The target was an NADPH-dependent FMN reductase-like domain-containing protein from Burkholderiales.

Target sequence: MTRIVALSGSLSRPSRTRALVTAIAERIADGRPAGTDARIDIVDIAELASSLAGVTSFERLPAPVAAAQDLLTQADVVVLGSPVYKGSYSGLFKHFIDLLDPTRLRGKVAVLAATGGSDRHALVLEHQWRPLASFLELHTVPAGVYVRDSEFEQYQLAADRVASQARIELAAAQARALLGWPLVSATTVALAA

Starting minibinder sequence: SEEEKRKKVKERSRKILEEEGFSEELIEKFMEFLEKVDFEGYSEDFLVKHLVYTLIAAYSERQ

A model of the two together, with the target as the first chain:
């Protein structure tokens, strides 16, 4: 059983970020080899917010927060997503991470994802998410996934947004490669052009 | 049915790549690459999305 856990740092319901991290997790799972089972769980900060926001101690975590941490600990793959708030991930996303023993994430495969209102935030994953993931010793895939808010229709990524859909698939393929799931990608064909 | 799956993957892939403005030269190289891929155990839809979209993503980054 391969366990994929997608974390959404959005404070909103409904959430574009939740839709994005769910889509990435689904693309990873859809490439599983025959005879491999995969489970996707979503850790949604908007759902945890009332339990999480008042936590000021690492001891005796509220049950929903502790259960969410246990899901991440059991994961083979994590998708770490947040909207861009004030140039970074959301404060409650970071607060949730701060409460977790960092050694519990060591070595896991990770995909980094963000949603935002501007192309100017496209590098936020490299300047904000990736250093955090490096501290946690996550095995991050090279392709980060940034999708603009305007690419969503009714809080779902529009199917005709081919570039973002392709970026999602690239990141998912890189995650599958780290899991040892064998299907070769077509990226080498692009080099021949 | 395996032969039919391969035919449908080729057809769908060509259509997407043409719509995205890829050259006939690159499309033909991609079709040659498809002949080398083992389709067993994967759905038509997964194969099209995985193979075509990884090409599109890689090509866009190199522009």
């Amino acid at each position: 059983m391969t366990r994929i856990v997608a974390l959404s740092g959005s404070l909103s319901r409904p959430s574009r970020t939740r839709a994005l991290v769910t889509a990435i997790a689904e693309r990873i799972a859809d490439g599983r080899p025959a005879g491999t089972d995969a489970r996707i769980d979503i850790v949604d900060i908007a759902e945890l917010a009332s339990s999480l926001a008042g936590v000021t101690s690492f001891e005796r975590l509220p049950a929903p927060v502790a259960a969410a941490q246990d899901l991440l600990t059991q994961a083979d793959v994590v998708v770490l997503g947040s909207p861009v708030y004030k140039g970074s991930y959301s404060g409650l996303f970071k607060h949730f991470i701060d409460l977790l023993d960092p050694t519990r994430l060591r070595g896991k495969v990770a995909v980094l994802a963000a949603t935002g209102g501007s192309d100017r935030h496209a590098l936020v994953l490299e300047h904000q998410w990736r250093p955090l993931a490096s501290f946690l010793e996550l095995h991050t895939v090279p392709a980060g996934v940034y999708v603009r808010d305007s690419e969503f229709e009714q809080y779902q990524l529009a199917a005709d947004r081919v570039a973002s859909q392709a970026r999602i698939e690239l990141a998912a393929a890189q995650a599958r490669a780290l899991l040892g799931w064998p299907l070769v990608s077509a990226t080498t064909v692009a080099l021949a052009a | 049915s395996e032969e039919e799956k391969r035919k449908k993957v080729k057809e769908r892939s060509r259509k997407i790549l043409e719509e995205e403005g890829f050259s006939e030269e690159l499309i033909e190289k991609f079709m040659e690459f498809l002949e080398k891929v083992d389709f067993e155990g994967y759905s038509e839809d997964f194969l099209v999305k995985h193979l075509v979209y990884t090409l599109i993503a890689a090509y866009s980054e190199r522009q």

All structures and binding outcomes described here were computed, and none was measured.

The first candidate introduced L26I, K29S and I56M into the starting design, the initial template. In binder helix 2, Leu26 had rested against target Val189 and Ala193, and Lys29 had hydrogen-bonded to the target's Ala192 backbone. Ile56, in helix 3, had touched target Val162 and Ala166. The changes were predicted to impair binding severely. No reliable bound arrangement emerged, so the cause was uncertain, although serine may have been too short to keep the hydrogen bond.

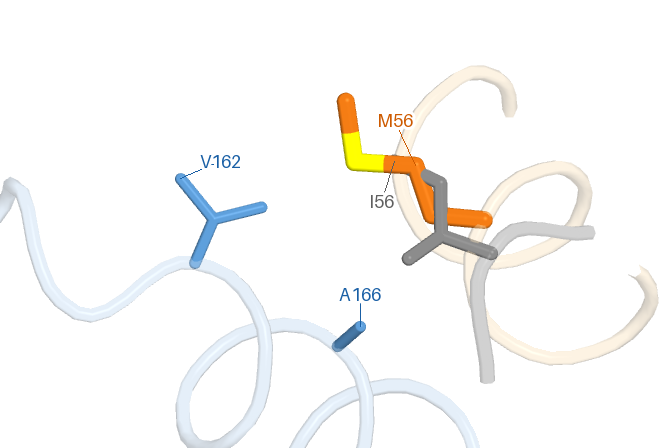
I56M beside target Val162 and Ala166, with the old side chain gray, the new one orange and target residues blue. Throughout, dashed lines are the polar contacts of just the one model drawn; some don't hold up in repeat predictions, and the text doesn't count them.

The second candidate paired E20R in helix 1 with A57I in helix 3. Glu20 had contacted target Val162, and Ala57 had sat against target Ala166 and Leu170. This pair was predicted to be strongly deleterious. The binder could not be placed with confidence; a branched isoleucine may have crowded the target helix, but the arginine could also have been responsible.

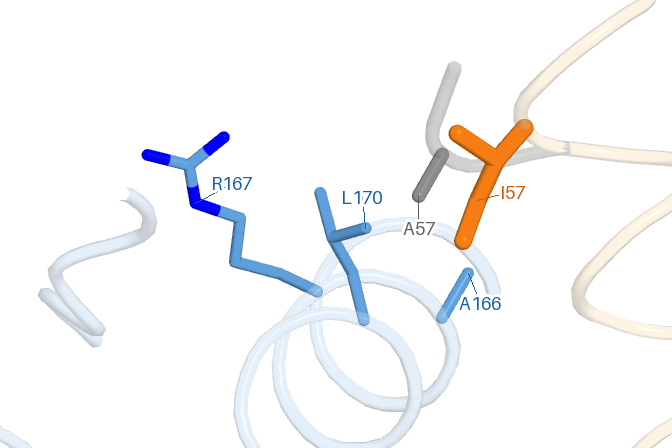
A57I with target Ala166, Arg167 and Leu170.

Next came E61Y and R62M at the end of helix 3, where Glu61 had formed a salt bridge with target Arg167 and Arg62 had touched target Leu191. The combination was predicted to be neutral and was not kept. Tyr61 found no stable partner, whereas Met62 reached target Ala190 and Leu191. Added nonpolar contact may have offset the lost salt bridge.

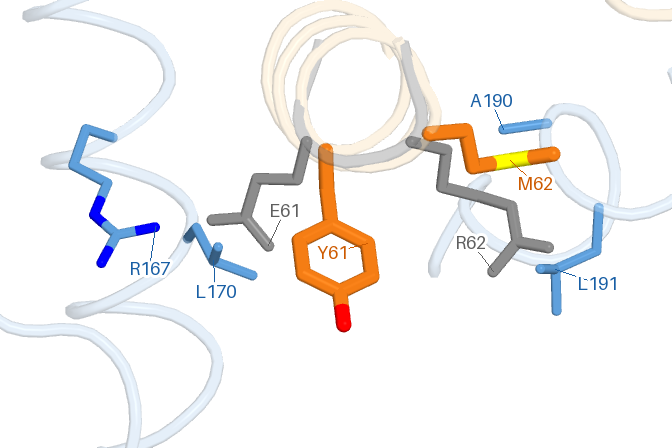
E61Y and R62M near target Arg167, Ala190 and Leu191.

The fourth candidate combined F33Y, Y53L and L55Y. Phe33, in helix 2, had covered target Val184, Ser185, Ala186 and Val189. In helix 3, Tyr53 had lain along target Gln165, Ala166 and Glu169, and Leu55 against target Val189 and Ala190. Predicted to improve binding, this candidate became the template. Leu53 kept the same partners, while Tyr33 touched target Val189 and Tyr55 target Ala190. These sparser contacts did not explain the gain, and no single change could be credited.

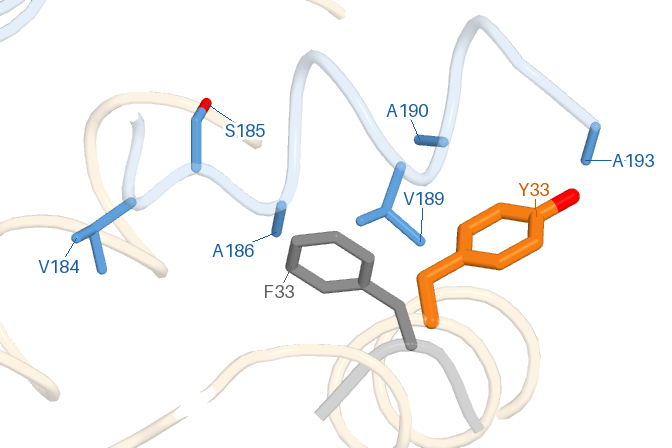
F33Y beside target Val184, Ser185, Ala186 and Val189.

T54L was then made alone, at a helix 3 threonine that had only grazed target Glu169, Ala173, Ala186 and Thr187. It was predicted to weaken binding and was dropped. Leu54 lay against target Glu169, Leu170 and Ala173, so lack of contact was not the explanation. The larger side chain may have disturbed neighboring packing in this template.

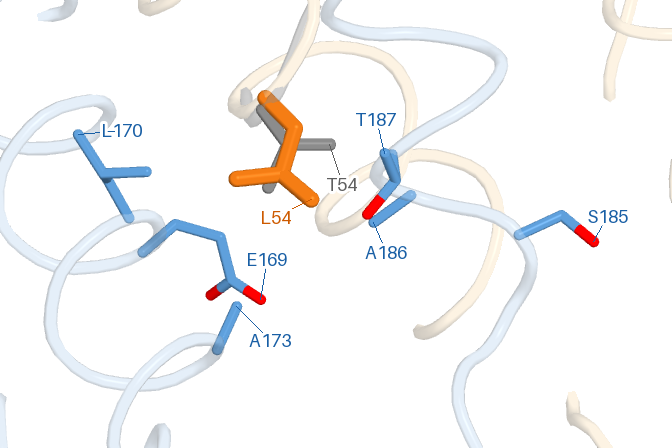
T54L with target Glu169, Leu170 and Ala173.

The sixth candidate carried K49Q, L51W and L53R, all in helix 3. Lys49 had leaned on target Arg27 despite their like charges, Leu51 on target Val184 and Ser185, and Leu53 on target Gln165, Ala166 and Glu169. Together the changes were predicted to weaken binding greatly, and no dependable complex was obtained. Tryptophan's bulk, or a charge at packed position 53, may have outweighed any relief of repulsion.

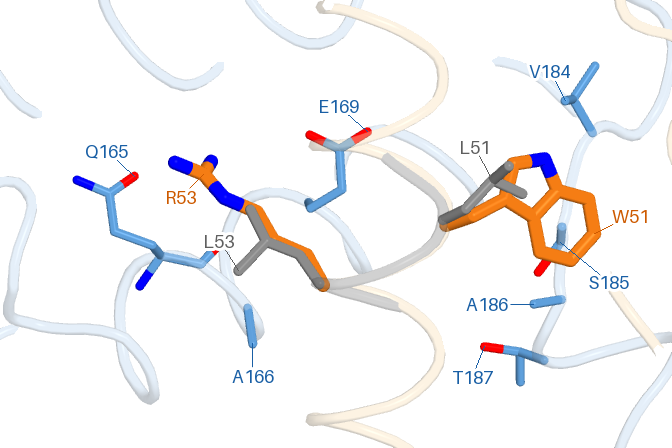
L51W and L53R overlaid on the template's pose, near target Gln165, Glu169, Val184 and Ser185.

The seventh candidate changed adjacent helix 3 residues with H50Y and L51T. His50 had hydrogen-bonded to target Glu169, Arg176 and the backbone of Val184, against which it also rested. Leu51 had contacted target Val184 and Ser185. The pair was predicted to impair binding, and the template was retained. Tyr50 touched target Glu169 and Val184 without the hydrogen bonds, and Thr51 made no lasting contact. Either the loss of histidine's polar network or the shorter reach of threonine could have been responsible.

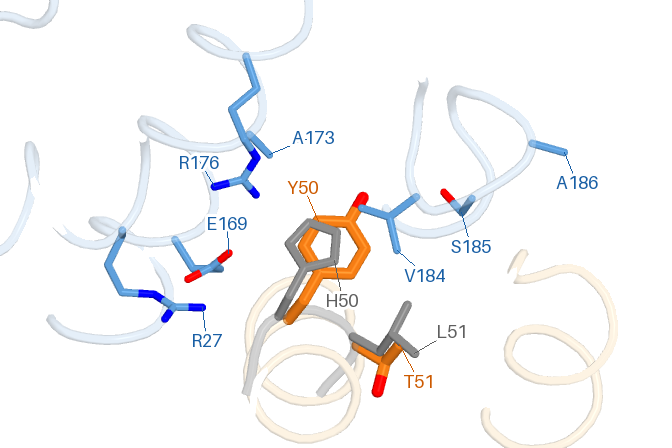
H50Y and L51T near target Glu169, Arg176 and Val184.

V37I and L53A followed. Val37, in a binder loop, had brushed target Val184, while Leu53 had spanned target Gln165, Ala166 and Glu169. These changes were predicted to be highly deleterious, leaving the binder's position uncertain. Alanine probably removed useful packing against the target helix, although the loop change was not tested separately.

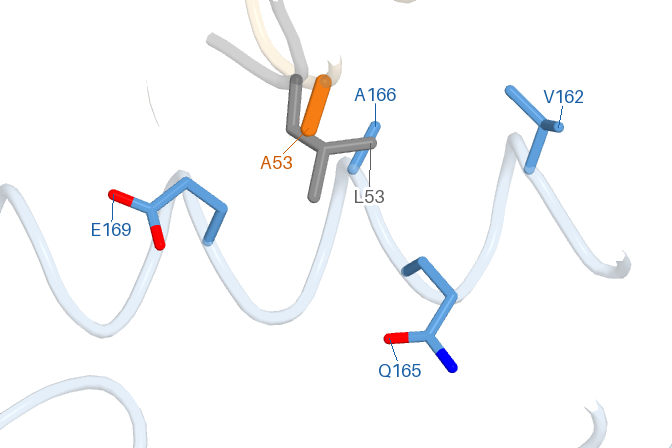
L53A beside target Gln165, Ala166 and Glu169.

The ninth candidate carried only H50I, replacing the histidine that had hydrogen-bonded to target Glu169, Arg176 and the Val184 backbone. This single change was predicted to weaken binding sharply and was discarded. No trustworthy complex was available to inspect, but an isoleucine side chain cannot form hydrogen bonds. Together with the candidate containing Tyr50, this suggested that the site needed a polar group of histidine's size and geometry.

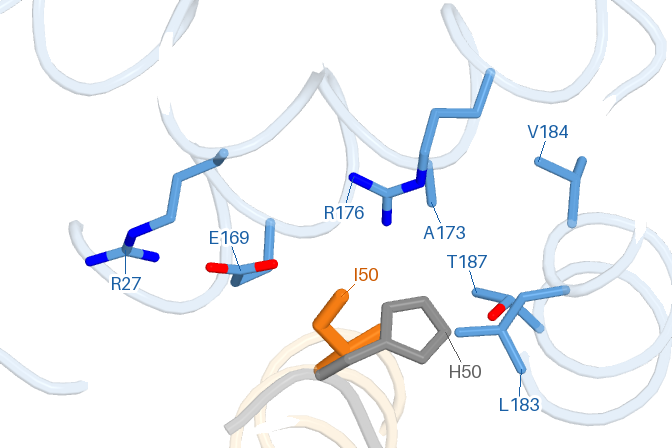
H50I with target Glu169, Arg176 and Val184.

S60L came next, at a helix 3 serine that had made no consistent contact with the target. The change was predicted to be beneficial and entered the template. Leu60 reached target Ala163, and binder Tyr55 gained a contact with target Leu191. The longer, nonpolar side chain probably extended the hydrophobic patch formed by binder Ile56, one helical turn away.

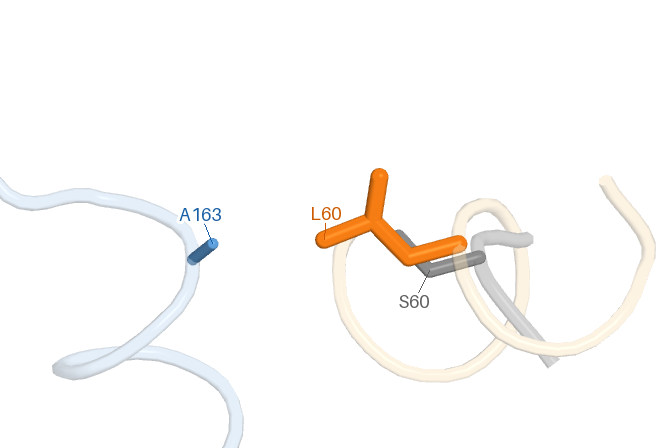
S60L beside target Ala163.

The eleventh candidate joined L51F with T54L in helix 3. In the current template, Leu51 had only skimmed target Val184, and Thr54 had lightly touched target Glu169, Ala173 and Ala186. The pair was predicted to strengthen binding, and both changes were carried forward. Phe51 settled against target Leu183 and Val184, and Leu54 against target Glu169, Leu170 and Ala173, although some packing by binder His50, Ala57 and Arg62 was lost. Leu54 had found the same partners when it was predicted to be deleterious alone, so its effect appeared to depend on context. Phe51 may have supported it by engaging the target loop, but the template had also acquired Leu60 in the meantime.

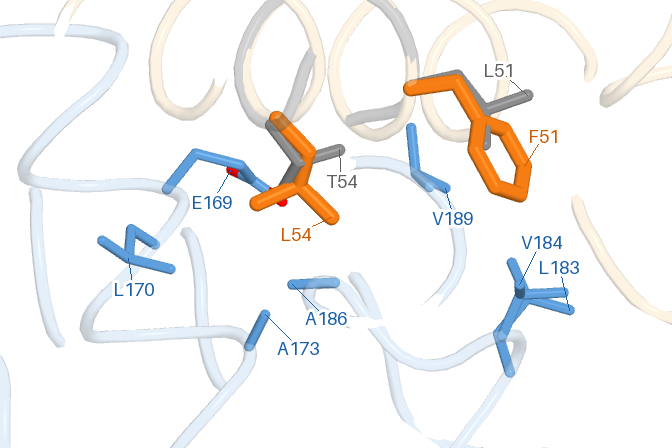
L51F and T54L with target Glu169, Leu170, Ala173, Leu183 and Val184.

Y59K replaced a helix 3 tyrosine that had no regular partner on the target in this template. It was predicted to be neutral and was not adopted. Lys59 was likewise unengaged, which suggested that the position lay outside the interface and could accept either an aromatic or a charged side chain.

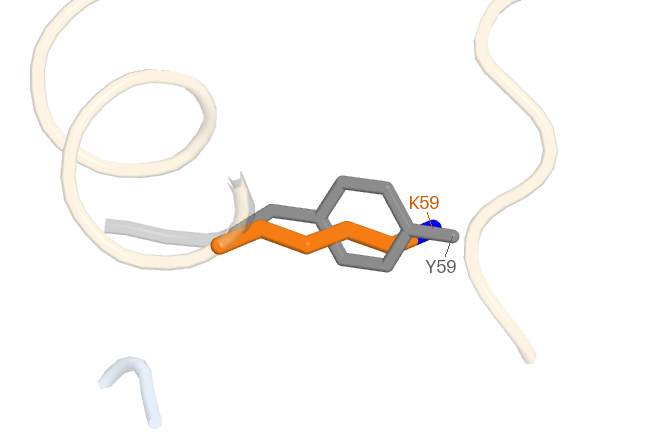
Y59K, with no target residue near enough to be drawn.

The thirteenth candidate combined F46Q and H50I in helix 3. Phe46 had lain across target Arg27, Asp30, Gly31 and Arg176, and His50 had hydrogen-bonded to target Glu169 and Arg176. Because the changes were predicted to impair binding, neither was kept. Gln46 hydrogen-bonded to the backbone of target Asp30, and binder Tyr42 reached target Pro33, but Ile50 made only glancing contacts. The new interactions apparently did not make up for the lost aromatic packing and histidine hydrogen bonds.

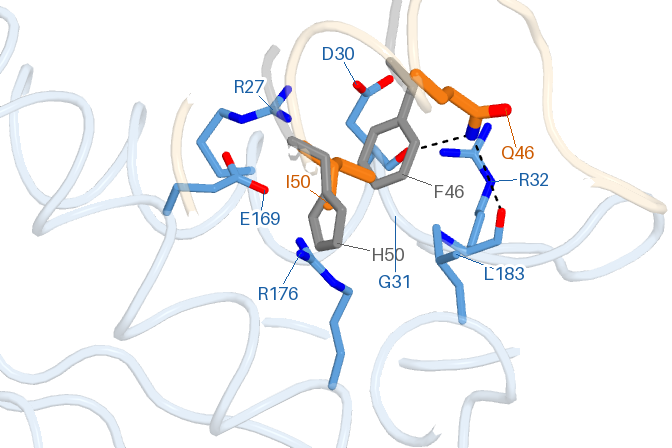
F46Q and H50I near target Arg27, Asp30, Gly31, Glu169 and Arg176.

K29R, Y42W and Y55K were then made together. Lys29, in helix 2, had grazed target Ala192; Tyr42, in a loop, had rested on target Leu183; and Tyr55, in helix 3, had met target Ala193. This set was predicted to be deleterious, leaving the template unchanged. Arg29 only brushed target Ala193, Trp42 shifted to target Gly31 and Val184, and Lys55 touched target Leu191. Losing the contact with target Leu183 or the ring at binder position 55 may have mattered, but the contacts did not single out a cause.

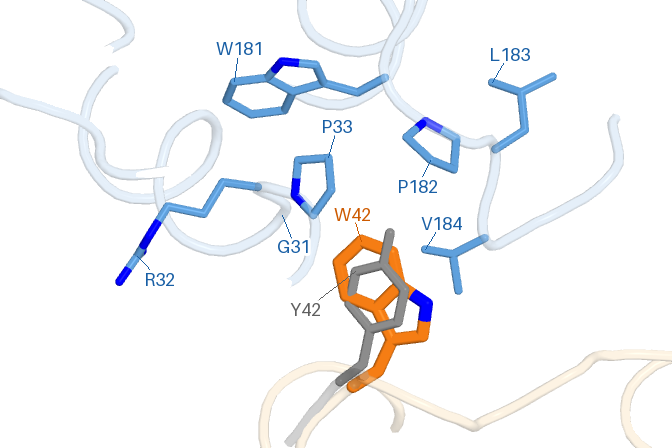
Y42W with target Gly31, Leu183 and Val184.

The fifteenth candidate paired E20R in helix 1 with V37L in a loop. Glu20 had sat against target Val162, and Val37 had just reached target Val184. The changes were predicted to weaken binding greatly and were rejected. Both new residues kept the old contacts, which therefore offered no explanation. Both candidates containing E20R had fared very poorly, casting suspicion on the charge reversal, although it was never tested alone.

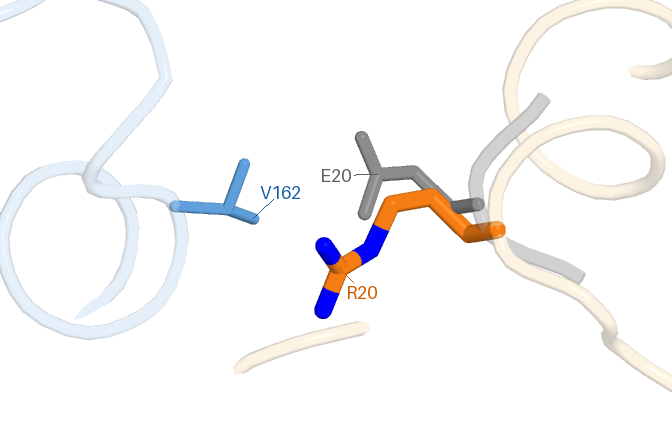
E20R beside target Val162.

The best design was the eleventh candidate, which differed from the start by F33Y, L51F, Y53L, T54L, L55Y and S60L. Together these changes were predicted to improve binding greatly, and the interface was modelled with confidence.

Final minibinder sequence: SEEEKRKKVKERSRKILEEEGFSEELIEKFMEYLEKVDFEGYSEDFLVKHFVLLYIAAYLERQ

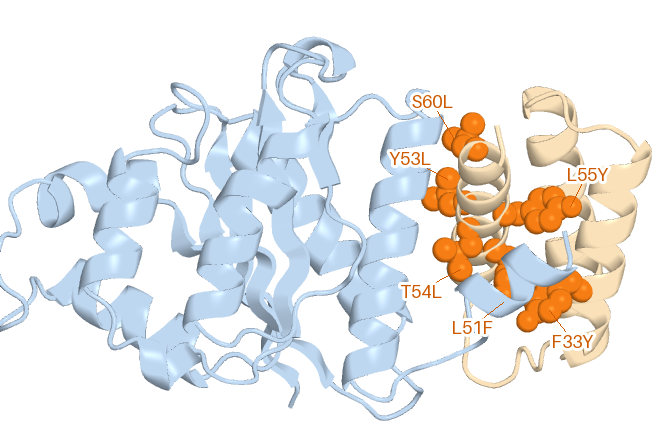
The final complex, with the target pale blue, the binder pale orange and side chains that differ from the start shown as orange spheres.

Overall, the predictions favored an interface carried by binder helix 3, with nonpolar packing around one polar anchor. That anchor was His50, hydrogen-bonded to target Glu169 and Arg176. Binder leucines at 53, 54 and 60, with Ile56 and a small Ala57, covered the target helix from Val162 to Ala173. Only Leu60 was shown to be favored on its own, and Leu54 was accepted only with Phe51 and Leu60 present. Aromatic binder residues covered much of the remainder: Phe46 on target Arg27, Asp30, Gly31 and Arg176, Tyr42 and Phe51 on the target loop around Leu183, and Tyr33 and Tyr55 on the target's C-terminal end. Binder position 59 tolerated lysine, and the Glu61 salt bridge appeared dispensable when Met62 was present. The predictions argued most directly against replacing His50. From combined changes only, they also cautioned against arginine at binder position 20, tryptophan or threonine at 51, alanine or arginine at 53, and isoleucine at 57.